# A nanobody against the helical face of FliJ

A tyrosine projected from one helix of FliJ, the flagellar protein of Buchnera aphidicola, offering a ring for packing and a hydroxyl for hydrogen bonding. Around it lay the helical surface faced by a 113-residue nanobody. All structures and effects described here came from computational predictions assessed at the interface, not from measurements.

Target sequence: MMKIQNIYLKKNKTLNQLEILTSYKKEYIKKMHAEMISGISVHCLINYQSFIVMLDHIIQENLCVIENDTKIIKESIENLTKNHINLKTWTYLNAINKQRILKIKTIKEQSINDNYTQLKFLKKDAYFNVGNNESHNISEQYD

Starting nanobody: QVQLQESGGGLVQPGGSLRLSCAASGTGFLSNFMGWYRQAPGKERELVASIYGSSYTFYAESVEGRFTISRDNVKNTLYLQMNSLKPEDTAMYYCRDRFRDSWGQGTQVTVSS

Structure prediction before any mutation:
Amino acid sequence: MMKIQNIYLKKNKTLNQLEILTSYKKEYIKKMHAEMISGISVHCLINYQSFIVMLDHIIQENLCVIENDTKIIKESIENLTKNHINLKTWTYLNAINKQRILKIKTIKEQSINDNYTQLKFLKKDAYFNVGNNESHNISEQYD
Amino acid sequence: QVQLQESGGGLVQPGGSLRLSCAASGTGFLSNFMGWYRQAPGKERELVASIYGSSYTFYAESVEGRFTISRDNVKNTLYLQMNSLKPEDTAMYYCRDRFRDSWGQGTQVTVSS
């Protein structure tokens, strides 16, 4: 997760730098053309061309970096998506198995509860037959 | 925020040499795209030299062969070696981080005949 975010941040930084470099190239070409209309020395023209060539090389380098970073991000997202799907499948299968185990336990507990409730009922009938004087403290007597 | 500090300017005779330094202060680092500019009295600021990374350099025609731009990424410092100085090189010299559009305060170079 952090490695993918770092590559994403690097890519965004390179995109911003590429925008700035492209803007410089545009402005220099525009300035060169304007001076060609007004008259320009061969030395000045060579200077403009040399700088534009330098900017072109740098721009191409940054495009390659962006392409590589985009490829790495895409591959990383695909791997994370695959792992997430696998985890979901495993979690679903475990949940099904857990429900099966819980259902078996519930059937056993229900059977025990039915026996206990039946025994309680028999004891309660004995009390009603003798006469019943249950106090409001009966919850405290039962431990 | 990168703050740039130039040093190494001064008074020199024609044919002399100076080495300008530009350091980033605080916690900042120089970007990959750095440049030296100069401004003579009554003139517009002009690009003298640029460097991208360690490989791609550019020099204005008026200084090519005499000036050398370089950088030391360990010291986080940009350099301009100026040889065979001429009176027309007299100017305030500025360091610029071209990606951040940050400028230094400048260092004066005076070549006196």

Numbering ran sequentially along each chain, without an antibody scheme. That tyrosine, target Y24, initially met binder F33 in CDR1 and R96 and R98 in CDR3, while binder F99 lay against target Q17, I20 and L21. CDR2 followed the target from N47 to N62. Each trial was compared with the working design, the best so far, and every substitution was in the binder.

## Trial 1: R96->F

With R96->F in CDR3, predicted binding was stronger. The arginine had hydrogen-bonded to target Y24, which the phenylalanine only grazed. Elsewhere, binder F33 left Y24 and reached target I58, binder R98 gained target F51, and binder framework residue E61 gained target I46. The benefit may therefore have come from neighbors settling differently. F96 entered the working design.

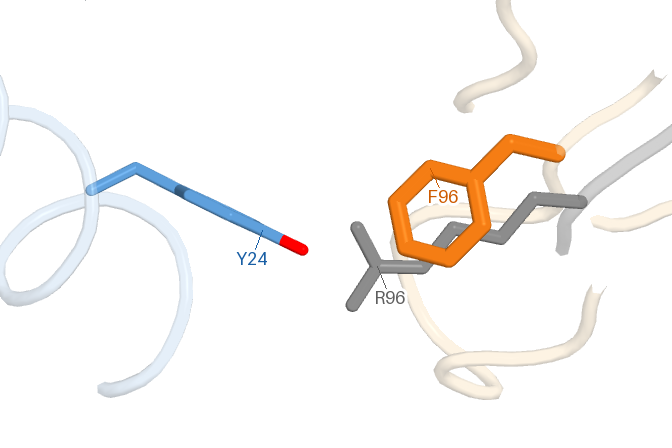
R96->F beside target Y24, with the old side chain gray, the new one orange and target residues blue. Only one of the repeated predictions is pictured each time, with dashes for its possible hydrogen bonds; only those that persist from model to model count as bonds in the text.

## Trial 2: F33->N + F99->P

The pair F33->N + F99->P was predicted to impair binding severely, leaving no reliable placement for the nanobody. F33 had covered target L21, F51, L55 and I58, a hydrophobic patch that seemed ill suited to a small polar amide. Proline removed the ring beside target Q17, I20 and L21 and could also have constrained CDR3.

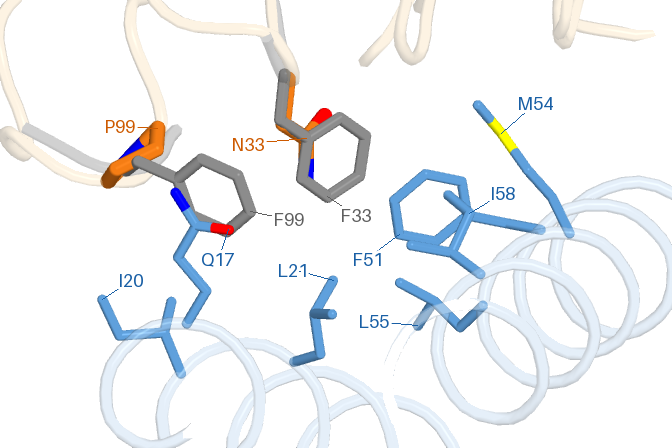
F33->N + F99->P laid onto the earlier pose, with target Q17, I20, L21, F51, L55 and I58.

## Trial 3: Y52->R + R98->D

A large predicted loss followed Y52->R + R98->D, and the binding position became uncertain. In CDR2, Y52 had rested against target I58 and hydrogen-bonded to N62. R98 had lain along target Y24 and F51, its backbone bonded to Y24. Arginine lacked tyrosine's ring, and aspartate put a short, charged group beside aromatics; either could have been costly.

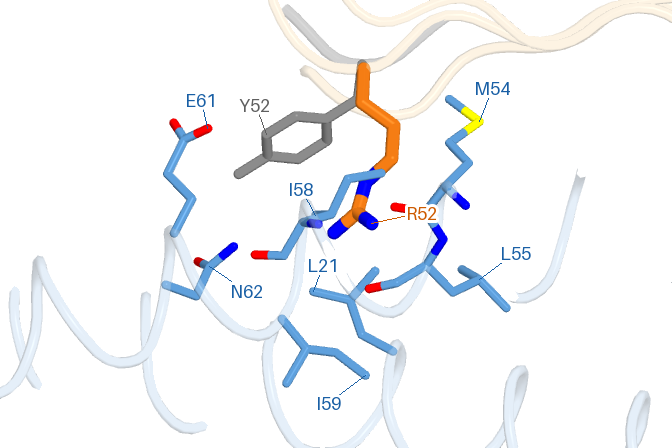
Y52->R laid onto the earlier pose, near target L55, I58, E61 and N62.

## Trial 4: F96->W + F99->V

Predicted binding was much weaker with F96->W + F99->V, for which no dependable complex emerged. Tryptophan added bulk where F96 had only skimmed target Y24, while valine shortened the side chain spanning target Q17, I20 and L21. Crowding and lost coverage were both plausible.

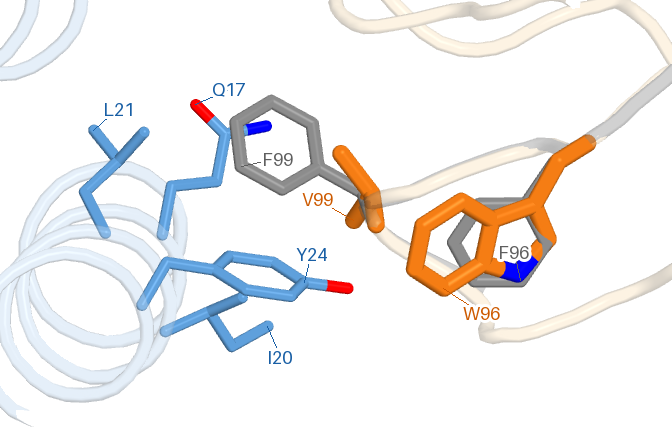
F96->W + F99->V laid onto the earlier pose, with target Q17, I20, L21 and Y24.

## Trial 5: Y56->H

Y56->H in CDR2 left predicted binding essentially unchanged. Histidine kept the tyrosine's contact with target I58 and its hydrogen bond to target E61, trading target H57 for M54. A smaller polar ring apparently served about as well, and the working design retained Y56.

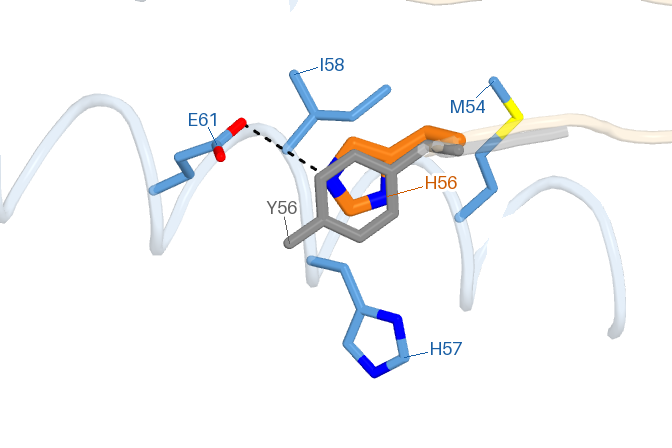
Y56->H among target M54, H57, I58 and E61.

## Trial 6: F58->I + F99->Y

The modelled interface deteriorated sharply with F58->I + F99->Y, and the nanobody could not be placed with confidence. Binder F58, in CDR2, had stretched across target N47, S50, F51 and M54, a surface that branched isoleucine might cover poorly. Tyrosine at 99 added a hydroxyl near the nonpolar target I20 and L21. Their effects could not be separated.

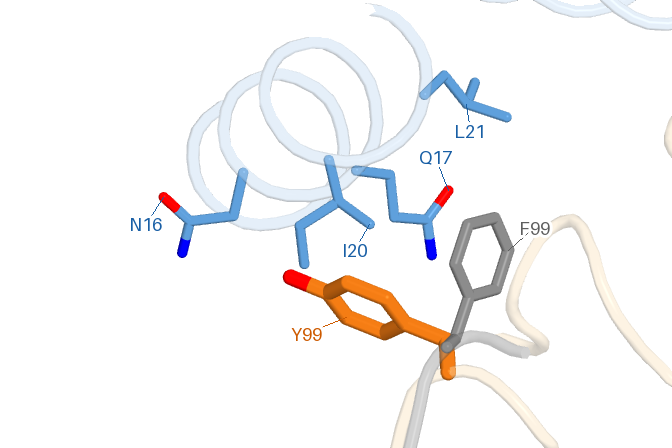
F99->Y near target N16, Q17, I20 and L21.

## Trial 7: F58->Y

On its own, F58->Y greatly reduced predicted binding and gave no trustworthy pose. It added only a hydroxyl to the ring against target N47, S50, F51 and M54. The contacts did not explain why so small a change cost so much in this background.

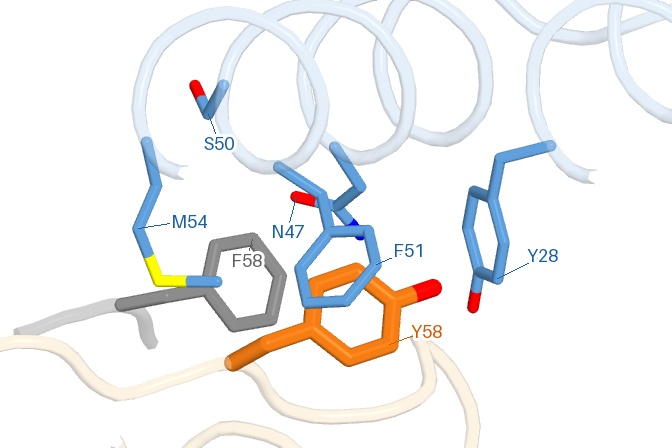
F58->Y with target Y28, N47, S50, F51 and M54.

## Trial 8: F29->S + Y52->F

Combining F29->S + Y52->F brought a steep predicted loss, with the complex left unresolved. F29, in CDR1, had made no consistent target contact, though it might have supported its loop. Phenylalanine at 52 kept a ring for target I58 but could not hydrogen-bond to N62. That missing bond was a plausible, unisolated cause.

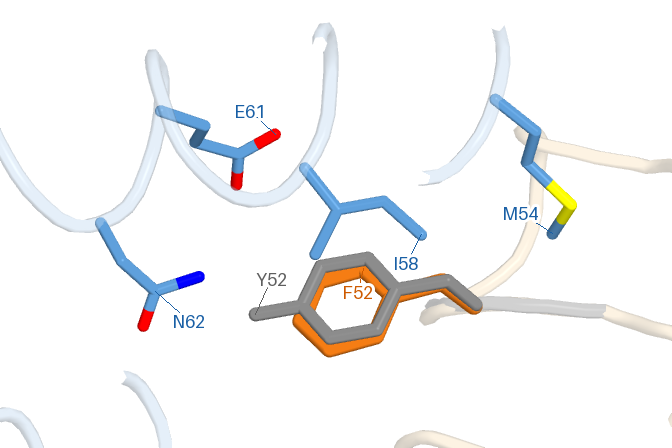
Y52->F laid onto the earlier pose, near target M54, I58, E61 and N62.

## Trial 9: F58->Y + R98->F

Together, F58->Y + R98->F were predicted to improve binding. Y58 kept target N47, S50 and F51 but lost M54. F98 preserved the arginine's backbone hydrogen bond to target Y24 and its packing against Y24 and F51.

Because F58->Y alone had fared badly, R98->F accounted for the turnaround, perhaps because a neutral ring suited two aromatic partners better than a flexible, charged chain. Whether Y58 helped alongside it remained open. Both were carried forward.

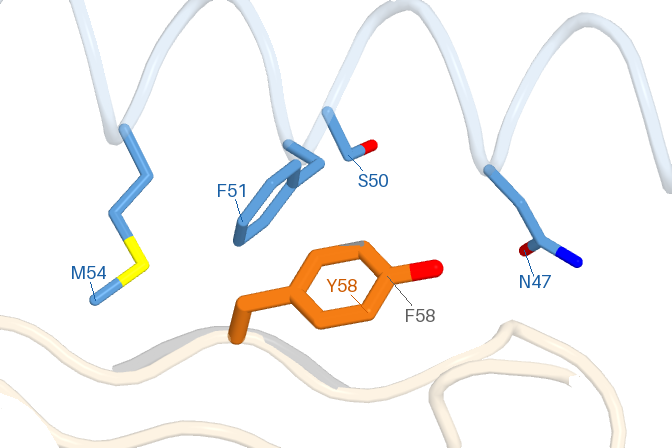
F58->Y against target N47, S50, F51 and M54.

## Trial 10: Y56->I + F99->L

With Y56->I + F99->L, predicted binding fell far below that of the working design. The pose shifted, and position 56 exchanged target H57, by then its only partner, for I58. Leucine at 99 held target Q17 but lost I20 and L21, suggesting that hydrophobicity alone could not replace the ring's reach.

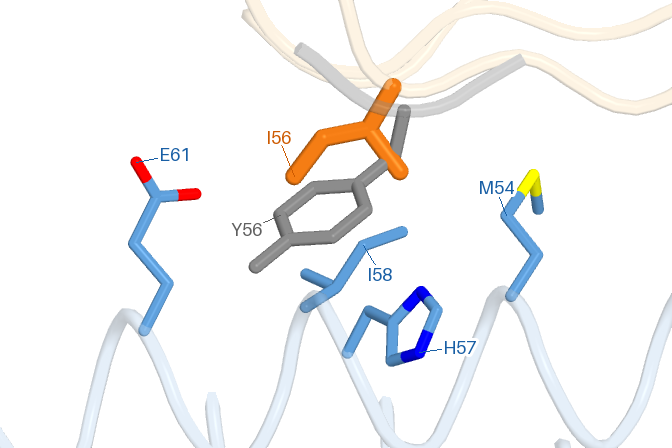
Y56->I near target M54, H57, I58 and E61, with the old binder laid onto the new pose.

## Trial 11: Y52->D + F99->D

Y52->D + F99->D was predicted to impair binding heavily, and no convincing arrangement remained. Rings that had covered target I58 and target I20 and L21 became carboxylates, which are costly to bury against nonpolar side chains. D52 might also have been repelled by nearby target E61.

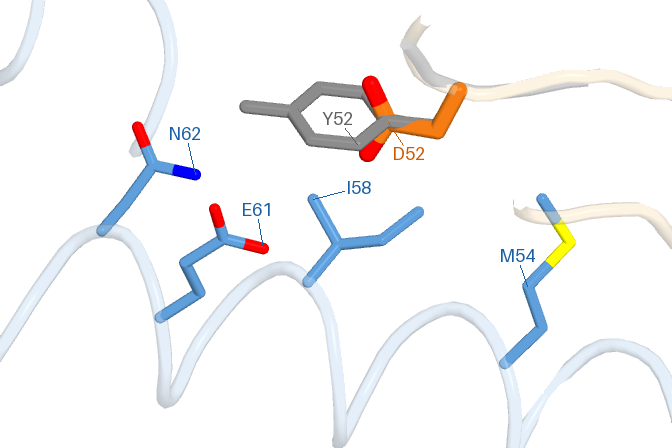
Y52->D laid onto the earlier pose, with target M54, I58, E61 and N62.

## Trial 12: Y58->F + F99->Y

Predicted binding was far weaker after Y58->F + F99->Y, with the nanobody's position in doubt. Position 58, facing target N47, S50 and F51, merely regained a residue that earlier working designs had carried. Suspicion thus fell on the hydroxyl added near target I20 and L21, as in trial 6, though F99->Y was never tested alone.

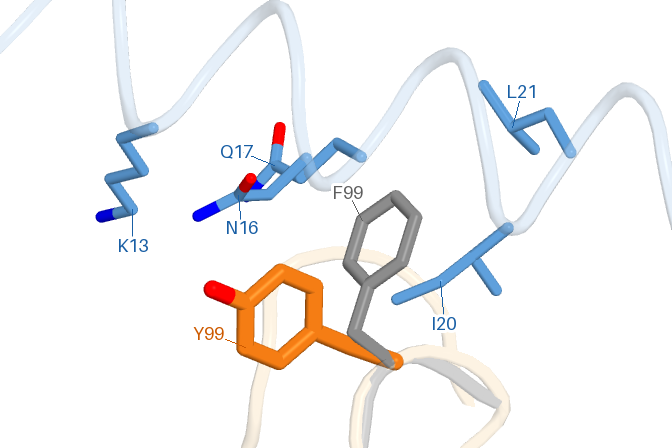
F99->Y laid onto the earlier pose, near target K13, Q17, I20 and L21.

## Trial 13: F96->R + F98->I

The CDR3 substitutions F96->R + F98->I produced a major predicted loss. The nanobody adopted a different pose, in which the restored arginine found no lasting partner. I98 met target M36, giving up the Y24 backbone bond and the packing against Y24 and F51. The CDR3 rings may have helped hold the original orientation.

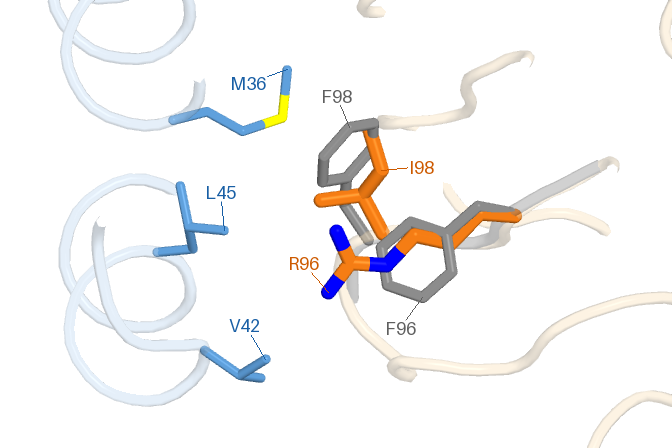
F96->R + F98->I near target M36, V42 and L45, with the old binder laid onto the new pose.

## Trial 14: F98->L + F99->S

Under F98->L + F99->S, the modelled interface deteriorated badly and lacked a credible pose. These adjacent rings had covered target Y24 and F51, and Q17, I20 and L21, respectively. Leucine offered no flat aromatic face and serine little nonpolar surface, which probably left CDR3 with too little grip.

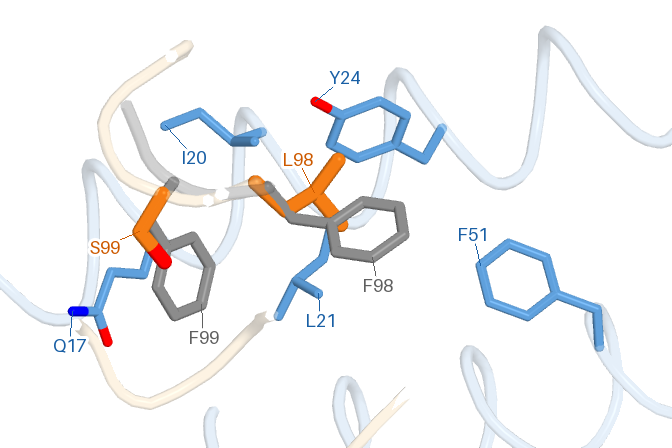
F98->L + F99->S laid onto the earlier pose, with target Q17, I20, L21, Y24 and F51.

## Trial 15: F33->L + Y58->H

Predicted binding was sharply reduced by F33->L + Y58->H. L33 retained target I58 but lost L21, F51 and L55. H58 gave up target N47, yet reached M54 and hydrogen-bonded to target S50 and the F51 backbone; binder S50 also gained target M54. The new bonds apparently could not offset the lost packing.

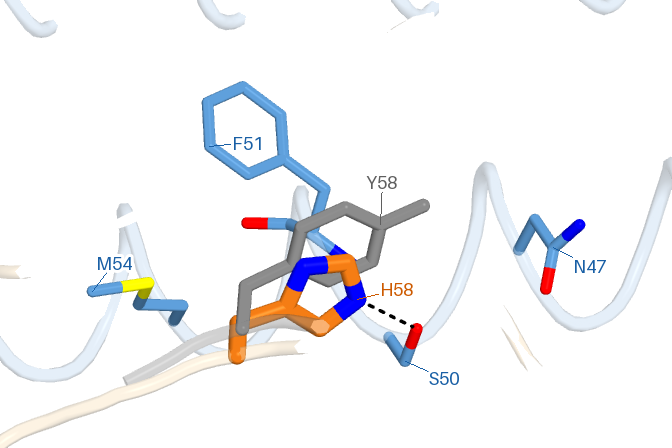
Y58->H beside target N47, S50, F51 and M54.

## Trial 16: Y56->H + T57->M

A predicted gain came from Y56->H + T57->M in CDR2. Where Y56 had touched only target H57, H56 lay against target M54, I58 and E61 and hydrogen-bonded to that glutamate. M57, like the threonine before it, scarcely brushed M54. Binder F33 and Y58 both gained M54, while F33 lost target I58.

Closer packing around M54 may have explained the gain. Y56->H had been neutral in an earlier background, however, and T57->M was never tried alone, so neither earned sole credit. Both were kept.

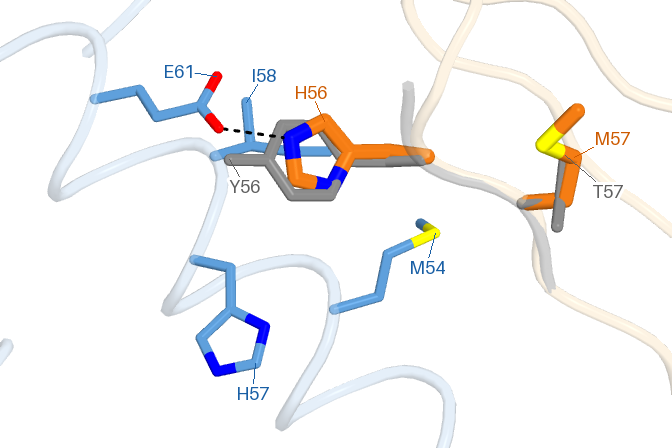
Y56->H + T57->M near target M54, H57, I58 and E61, with the old binder laid onto the new pose.

## The resulting design

The best design overall carried Y56->H + T57->M + F58->Y + R96->F + R98->F. Its interface was confidently modelled, and its predicted binding was far stronger than at the start.

Final nanobody: QVQLQESGGGLVQPGGSLRLSCAASGTGFLSNFMGWYRQAPGKERELVASIYGSSHMYYAESVEGRFTISRDNVKNTLYLQMNSLKPEDTAMYYCFDFFRDSWGQGTQVTVSS

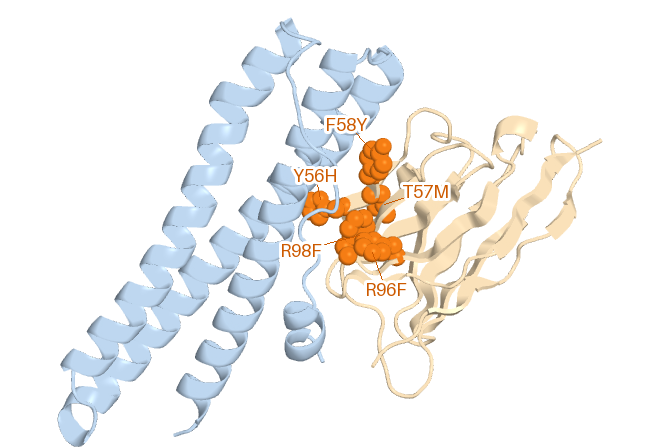
The final complex, with the target pale blue, the binder pale orange and substituted side chains as orange spheres.

## What the predictions favored

The predictions favored aromatic coverage of the target's hydrophobic surface. Binder F33 spanned target L21, F51, M54 and L55; F99 covered Q17, I20 and L21; and F98 met Y24 and F51 while keeping a backbone hydrogen bond to Y24. Phenylalanine was also preferred to arginine at 96, despite little direct contact.

Polar rings suited CDR2: Y52 for target I58 and N62, H56 for target M54, I58 and E61, and Y58 for target N47, S50, F51 and M54, though Y58 was favored only alongside F98. The unaltered framework contributed too, with binder Y37 bonded to target Y28, L47 against target F51, and binder E61 engaging target H43, I46 and N47.

Every variant replacing F33, Y52 or F99 brought a large predicted loss, even with similar side chains, although each also carried a second substitution. The predictions argued against shrinking these rings, placing acidic groups against the hydrophobic surface, trading broad packing for hydrogen bonds, or assuming that a substitution would behave alike in every background.